# Fitting a minibinder to a tetratricopeptide repeat protein

The surface this binder covers is a patch of helices and an adjoining loop on a tetratricopeptide repeat protein from Actinomycetes. The binder is a helical chain of 75 residues.

Target sequence: MTHTTLAEEYRRGTLFFEAQDFAGAARILAGVVAEEPRNLAARLLLARAYFHSAQLRHAETELRTVLAQDPVEPYAHMVLARTLERQNRLEEAGTHRRQAAALTGGEPTTP

Starting binder: MSLEELLEEARKKAIKELAKKFPKIAKDPKFREKVVKAAMKRLKGAEFPSKEEFKQTTKIFVFLVMREEEELLAQ

Structure prediction before any mutation:
């Protein structure tokens, strides 16, 4: 009884995220992403958990991985922009904000 | 750089990305031209502070157009 399914792990990570235990959510979701590297929903939630727990370099890495596989995901561009802003990388962040706006015709919602 | 030169550079970059992601489709020159033209049309009116950002954003819209074309073919 020491093994859980990846679906159970994803749900646990989501519950931690919803409880605002973002560092805990990131630990759980990193395991999910390691087992399913192409699961972009899990990777995006992982990136958000890193963002909200101030692990900004980790968030950036995961968001760039999402965008390498789905370059037209406007939410990922906006979270990446927010992540870069918190690192004081304002020109680079502006690129992603403009790309998100062009993809949606407007600014996407908050991370 | 002139607008014509920017469009040609963006076209070349978009074609290179098409060949990486969709190698069979990228070999059809009429289809390649259709996709790049559609991507450029969607960017018309958008403002970009640099030609590098314009080229990066054009690549993004080529992927969008390609995904839309594959969805239509799957109908």
């Amino acid at each position: 009884m020491t093994h859980t399914t990846l679906a159970e792990e994803y749900r646990r990570g989501t519950l931690f995220f919803e409880a605002q235990d973002f560092a805990g959510a990131a630990r759980i979701l990193a395991g999910v992403v390691a087992e399913e590297p192409r699961n972009l929903a899990a990777r995006l939630l992982l990136a958000r958990a890193y963002f909200h727990s101030a692990q900004l370099r980790h968030a950036e890495t995961e968001l760039r991985t999402v965008l390498a596989q789905d370059p037209v995901e406007p939410y990922a561009h906006m979270v990446l922009a927010r992540t870069l802003e918190r690192q004081n990388r304002l020109e680079e962040a502006g690129t992603h904000r403009r790309q998100a706006a062009a993809l949606t015709g407007g600014e996407p919602t908050t991370p | 750089m002139s607008l014509e030169e920017l469009l040609e550079e963006a076209r070349k970059k978009a074609i290179k990305e098409l060949a990486k992601k969709f190698p069979k489709i990228a070999k059809d020159p009429k289809f390649r031209e259709k996709v790049v033209k559609a991507a450029m049309k969607r960017l018309k009116g958008a403002e970009f502070p640099s030609k590098e950002e314009f080229k990066q954003t054009t690549k993004i819209f080529v992927f969008l157009v390609m995904r839309e074309e594959e969805e239509l073919l799957a109908q």

The target's helices contribute Q69, H77, T95, R98, Q99, A102 and L103 to the patch, and its loop contributes D70, P71 and V72. All structures and outcomes here are a model's predictions, plausible but untested by experiment.

Each candidate makes substitutions in the incumbent, the best binder so far, and is compared with it. The first incumbent is the starting design, which cannot be placed reliably on the target. Residues are the binder's unless marked as the target's.

## Candidate 1

Problem: K21->E + R67->D reverses charges in helices 1 and 4, at positions with no established contacts. Does predicted binding improve?

Solution: It is reduced. Placement remains uncertain, so no contact explains why.

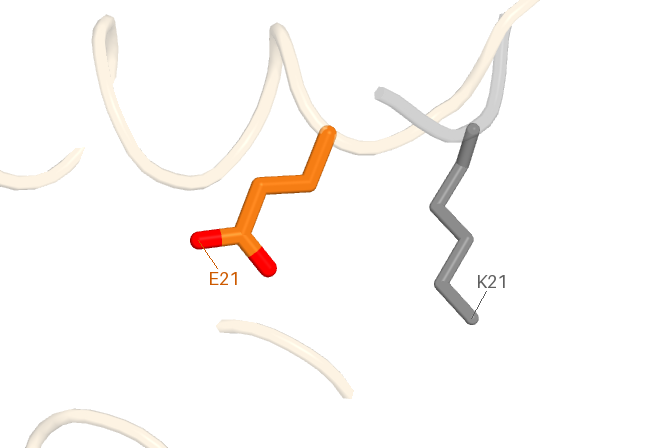
K21->E, with the old side chain gray and the new orange; target residues, blue in other close-ups, are too distant to draw. Here and below, any dashes link polar atoms that lie close in one sampled model; some don't hold up in repeat predictions, and the text doesn't count them.

## Candidate 2

Problem: E53 and F61, in helix 4, have no known partners. How does E53->R + F61->L fare?

Solution: It scores below the incumbent. No clear pose emerges, and either the reversed charge or the lost ring could be responsible.

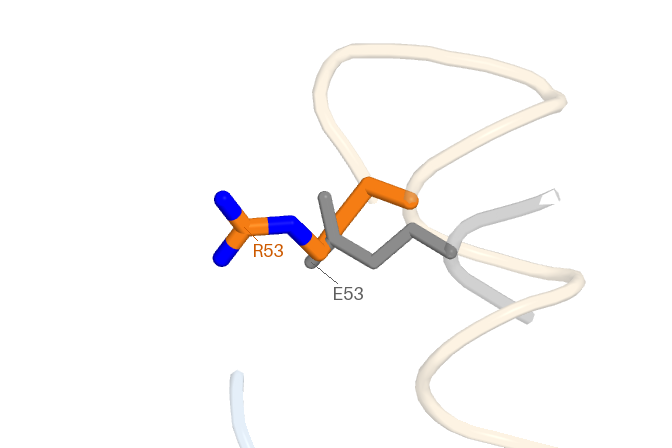
E53->R, with no target residue near enough to draw.

## Candidate 3

Problem: E53->R + F63->W pairs that reversal with a larger ring in helix 4, where F63's contacts are also unknown. What follows?

Solution: The pair is expected to hurt, and docking stays unresolved. Both candidates with R53 fall short, but neither isolates it.

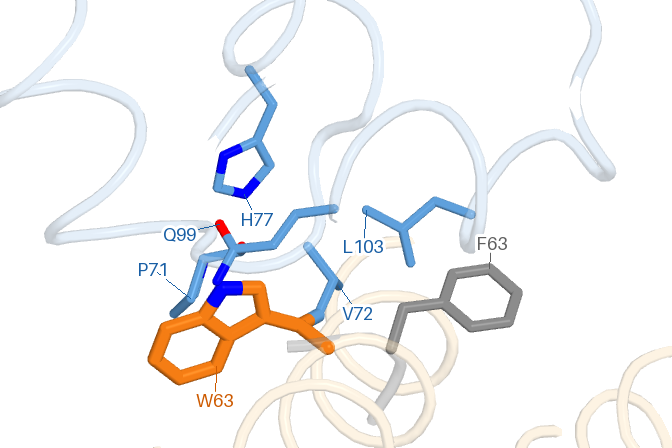
F63->W beside target P71, V72, H77, Q99 and L103.

## Candidate 4

Problem: L64->D puts an acid in place of a helix 4 leucine with no assigned partner. What is the effect?

Solution: Predicted binding is reduced. There is no dependable pose, though aspartate's charge and low helix propensity are plausible costs.

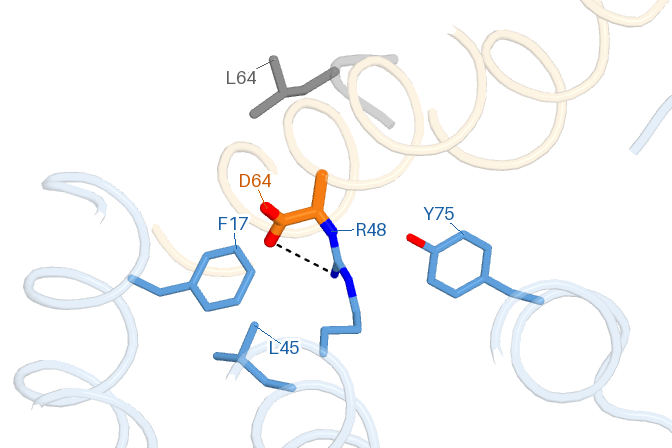
L64->D with target F17, L45, R48 and Y75.

## Candidate 5

Problem: I60->L + F61->Y moves a branch and adds a hydroxyl in helix 4, where contacts are undetermined. Do such conservative changes matter?

Solution: Together they score below the incumbent. Without a settled placement, the cause is unclear.

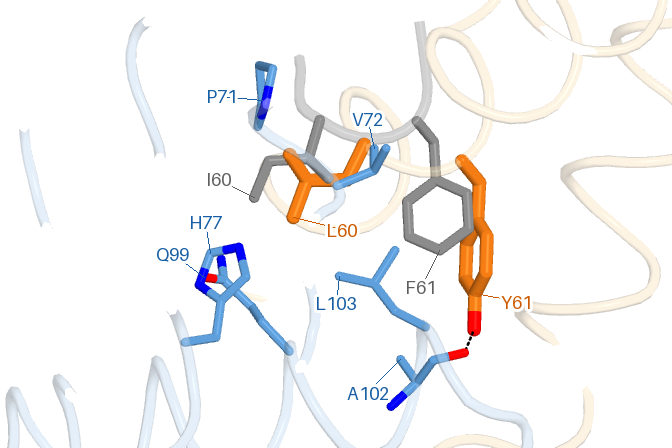
I60->L + F61->Y near target P71, V72, H77, Q99, A102 and L103.

## Candidate 6

Problem: I60->W + L64->I reshapes two hydrophobic helix 4 residues whose partners are undefined. Does it help or hurt?

Solution: It is expected to hurt. The pose stays uncertain, but added hydrophobic bulk seems insufficient to anchor it.

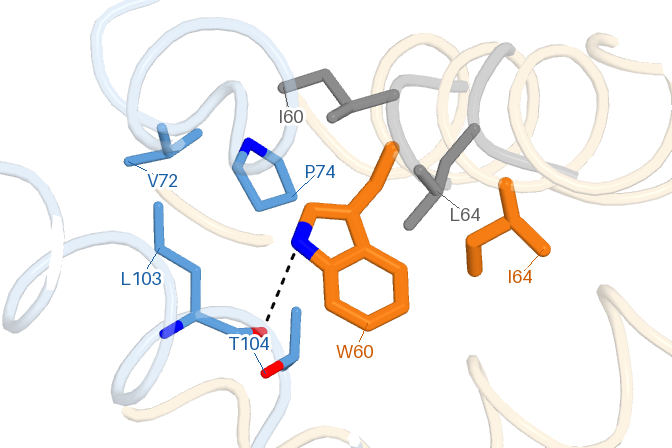
I60->W + L64->I with target V72, P74, L103 and T104.

## Candidate 7

Problem: L64->R + R67->H moves an arginine one turn along helix 4, between positions without known contacts. How does it compare?

Solution: It scores below the incumbent, with no reliable interface to suggest a reason.

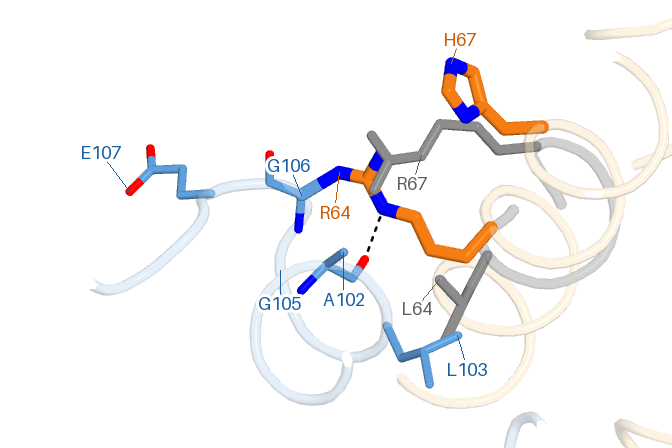
L64->R + R67->H near target A102, L103, G105, G106 and E107.

## Candidate 8

Problem: Q56->L + L64->F makes helix 4 more hydrophobic at two positions with unresolved contacts. What happens?

Solution: Predicted binding is reduced. The binder still lacks a definite position, leaving the loss unexplained.

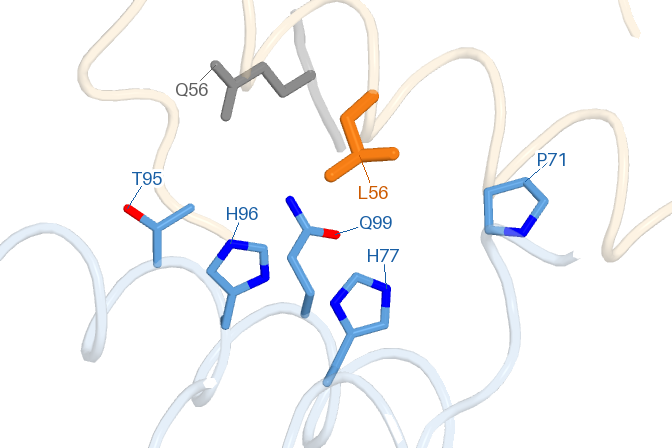
Q56->L beside target P71, H77, T95, H96 and Q99.

## Candidate 9

Problem: P49->E + F61->M replaces a loop proline and a helix 4 ring, neither with established contacts. How does it fare?

Solution: Predicted binding is improved, and this becomes the incumbent. A defined pose appears, with E49 against target R98 and M61 on target A102 and L103. Flexible methionine may fit that nonpolar spot better than a ring, and glutamate may complement the arginine, but their contributions cannot be separated.

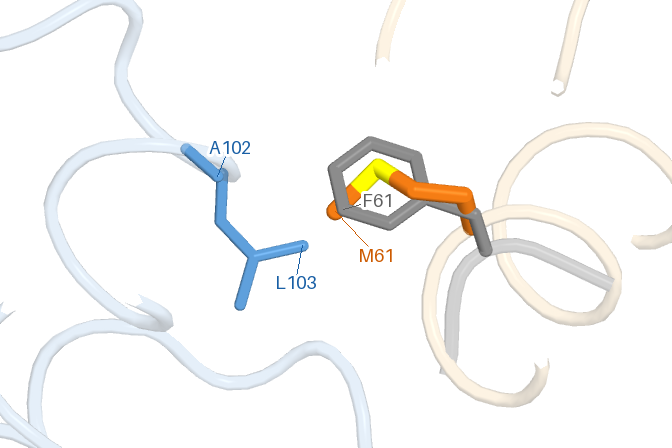
F61->M with target A102 and L103.

## Candidate 10

Problem: F31, in helix 3, makes no lasting target contact, while loop residue A46 only grazes target A102. What does F31->L + A46->L do?

Solution: It scores far above the incumbent and replaces it. L46 now rests against target A102, while L31 stays off the interface. The longer side chain at 46 plausibly fills a gap, although L31 could contribute through the binder's own fold.

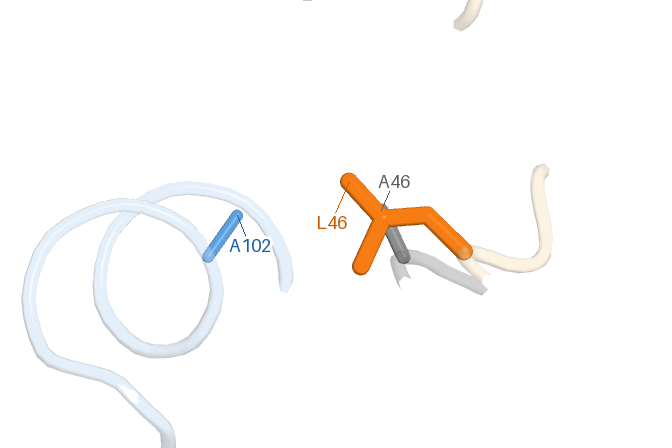
A46->L beside target A102.

## Candidate 11

Problem: R11->A trims a helix 1 arginine that has no steady contact with the target. Does it matter?

Solution: It is expected to help and is carried into the new incumbent. A11 has no regular target partner either, so contacts do not explain the gain. Alanine may favor the helix or relieve repulsion among the binder's positive charges.

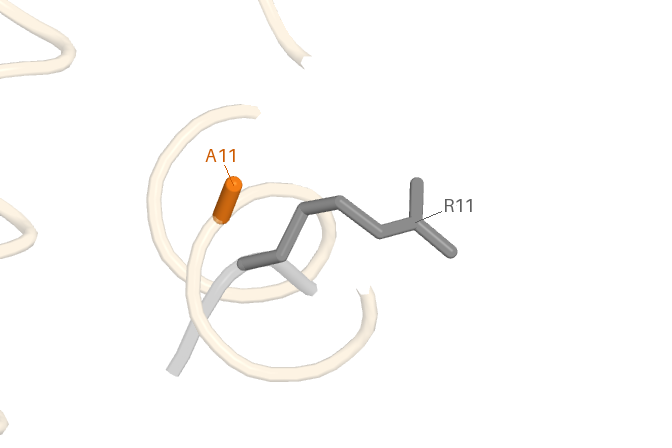
R11->A, with no target residue close enough to show.

## Candidate 12

Problem: Loop residue E49 lies against target R98, and F63 in helix 4 covers target P71 and V72. What comes of E49->W + F63->R?

Solution: Predicted binding is greatly reduced. Both positions keep their neighbors, and L64 even gains contact with target L103. Chemistry is the likely cost: W49 offers the arginine no opposite charge, and R63 brings a charge onto nonpolar residues.

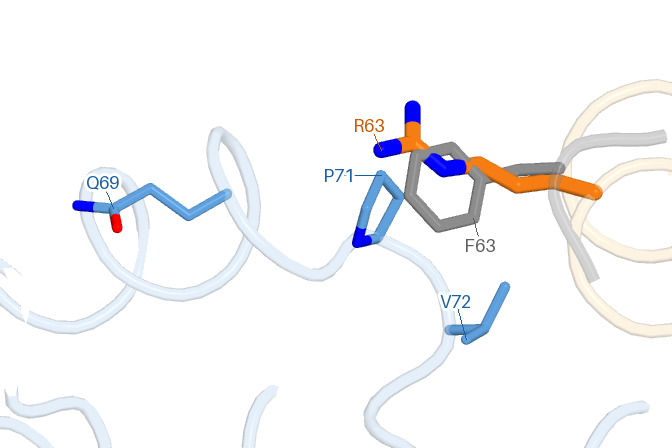
F63->R with target Q69, P71 and V72.

## Candidate 13

Problem: In helix 4, I60 sits on target Q99 and L103, and F63 on target P71 and V72. How does I60->V + F63->Q compare?

Solution: It scores far below the incumbent and loses its defined pose. Shortening one side chain while making the other polar probably removes too much hydrophobic packing.

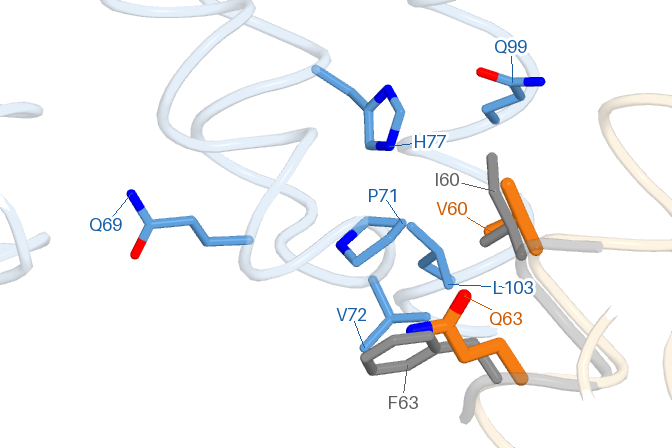
I60->V + F63->Q near target Q69, P71, V72, H77, Q99 and L103.

## Candidate 14

Problem: L46->V + F63->D changes the loop leucine touching target A102 and the ring over target P71 and V72. What is expected?

Solution: The pair is expected to hurt badly. The pose shifts, V46 has no consistent target contact, and D63 retains only target V72. Valine may be too short, and aspartate poorly suited to a nonpolar surface.

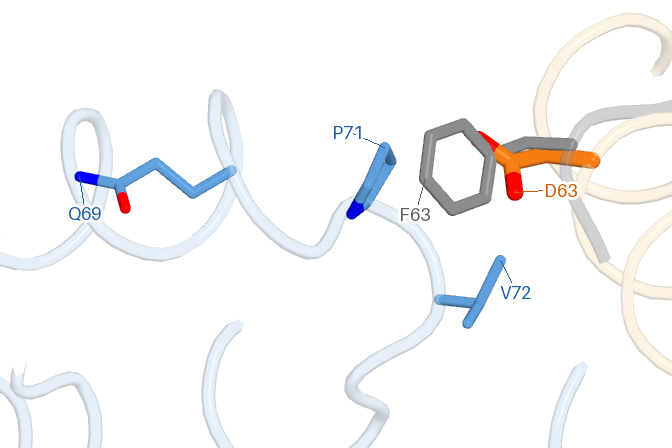
F63->D beside target Q69, P71 and V72.

## Candidate 15

Problem: E49 meets target R98, and R67 in helix 4 forms a salt bridge with target D70. What does neutralizing both with E49->L + R67->N do?

Solution: Predicted binding is sharply reduced, and placement becomes uncertain. Complementary charges may help orient the binder, though neither substitution is tested alone.

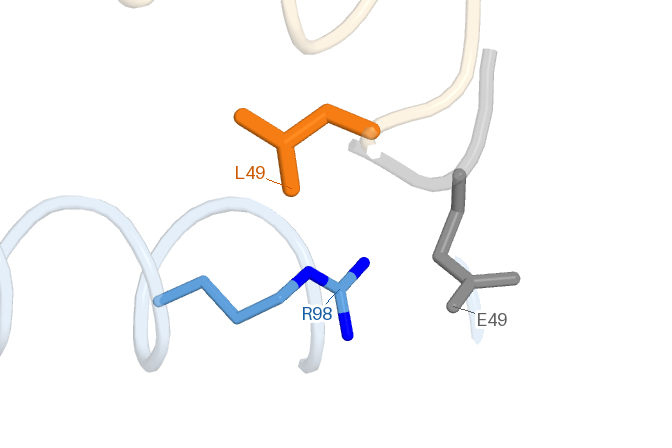
E49->L with target R98.

## Candidate 16

Problem: L46 touches target A102, and I60 contacts target Q99 and L103. How does L46->P + I60->A fare?

Solution: It scores far below the incumbent, with no dependable docking. Alanine likely leaves a cavity, while proline may shorten the loop's reach or distort it.

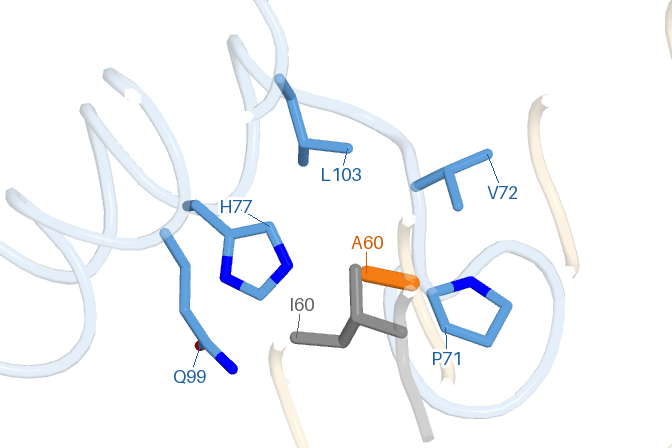
I60->A near target P71, V72, H77, Q99 and L103.

## Candidate 17

Problem: L6, in helix 1, has no persistent target contact, whereas I60 presses on target Q99 and L103. What follows from L6->K + I60->N?

Solution: Predicted binding is greatly reduced. K6 stays off the interface. N60 touches target V72 and hydrogen-bonds to target Q99 but leaves target L103, and E53 loses its hydrogen bond to target T95. The new bond probably cannot repay these losses, and K6 might also disturb the fold.

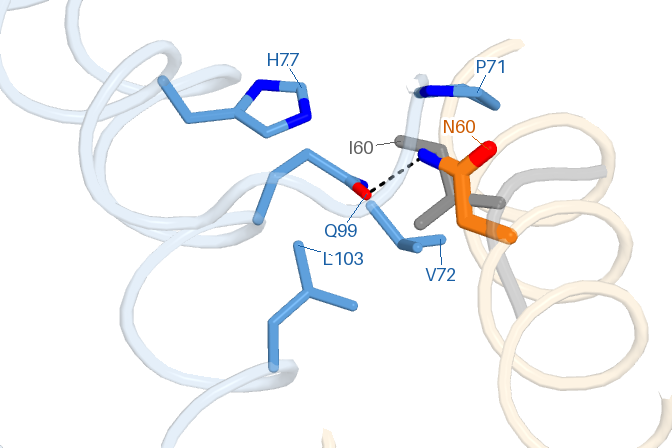
I60->N with target P71, V72, H77, Q99 and L103.

## Candidate 18

Problem: T57, in helix 4, hydrogen-bonds to target Q99. What does the longer polar side chain of T57->Q bring?

Solution: It is expected to hurt severely, and the pose is no longer reliable. Glutamine can also form hydrogen bonds, so threonine's compact shape is probably what suits this site.

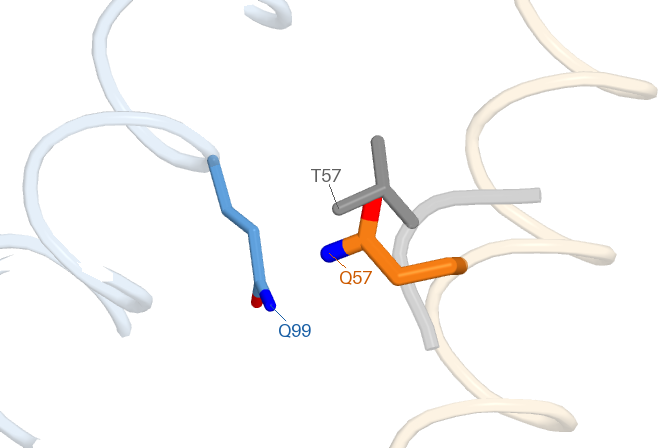
T57->Q beside target Q99.

## Candidate 19

Problem: F63 covers target P71 and V72, and R67 pairs with target D70. How does F63->D + R67->D compare?

Solution: It scores below the incumbent. The binder docks differently, with D63 forming a salt bridge to target R86, and D67 to target R82 and R86. These pairings apparently do not make up for the original arrangement.

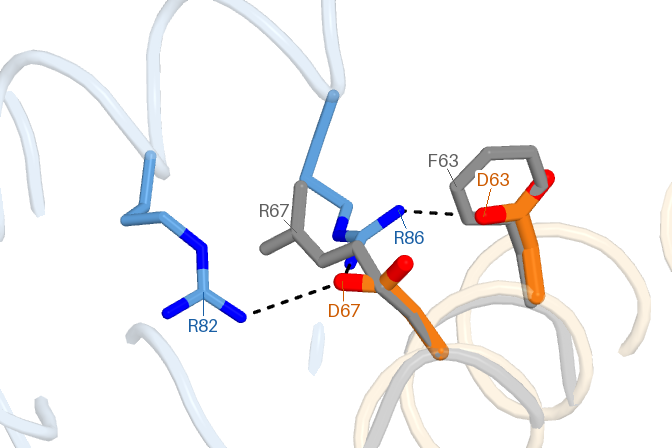
F63->D + R67->D with target R82 and R86.

## The resulting design

The best design overall is candidate 11. It carries R11->A + F31->L + A46->L + P49->E + F61->M and scores far above the start, with a confidently predicted interface.

Final binder: MSLEELLEEAAKKAIKELAKKFPKIAKDPKLREKVVKAAMKRLKGLEFESKEEFKQTTKIMVFLVMREEEELLAQ

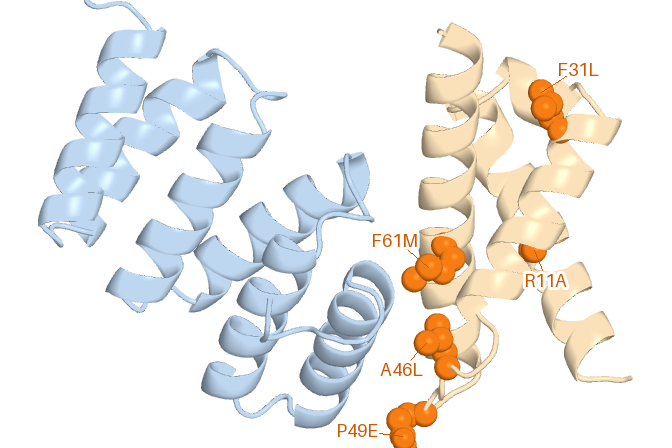
The final complex, with the target pale blue, the binder pale orange and side chains that differ from the start as orange spheres.

## What this target wants

The predictions favor a hydrophobic face on helix 4, extended by a neighboring loop. I60 lies on target Q99 and L103, M61 on target A102 and L103, and L46 on target A102, all suggesting aliphatic side chains with enough reach. Aromatic F63 covers target P71 and V72, and L64 joins it on the latter.

Around this face, the predictions favor matched polar groups: compact T57 to hydrogen-bond with target Q99, basic R67 for target D70, and acids near target R98. E49 rests against that arginine, while E53 forms a salt bridge with it and a hydrogen bond to target T95.

They argue against lengthening T57 to glutamine. With less certainty, because the substitutions come in pairs, they also argue against shrinking L46 or I60, putting polar or charged residues at 60 or 63, and removing or reversing the charges at 49, 53 and 67.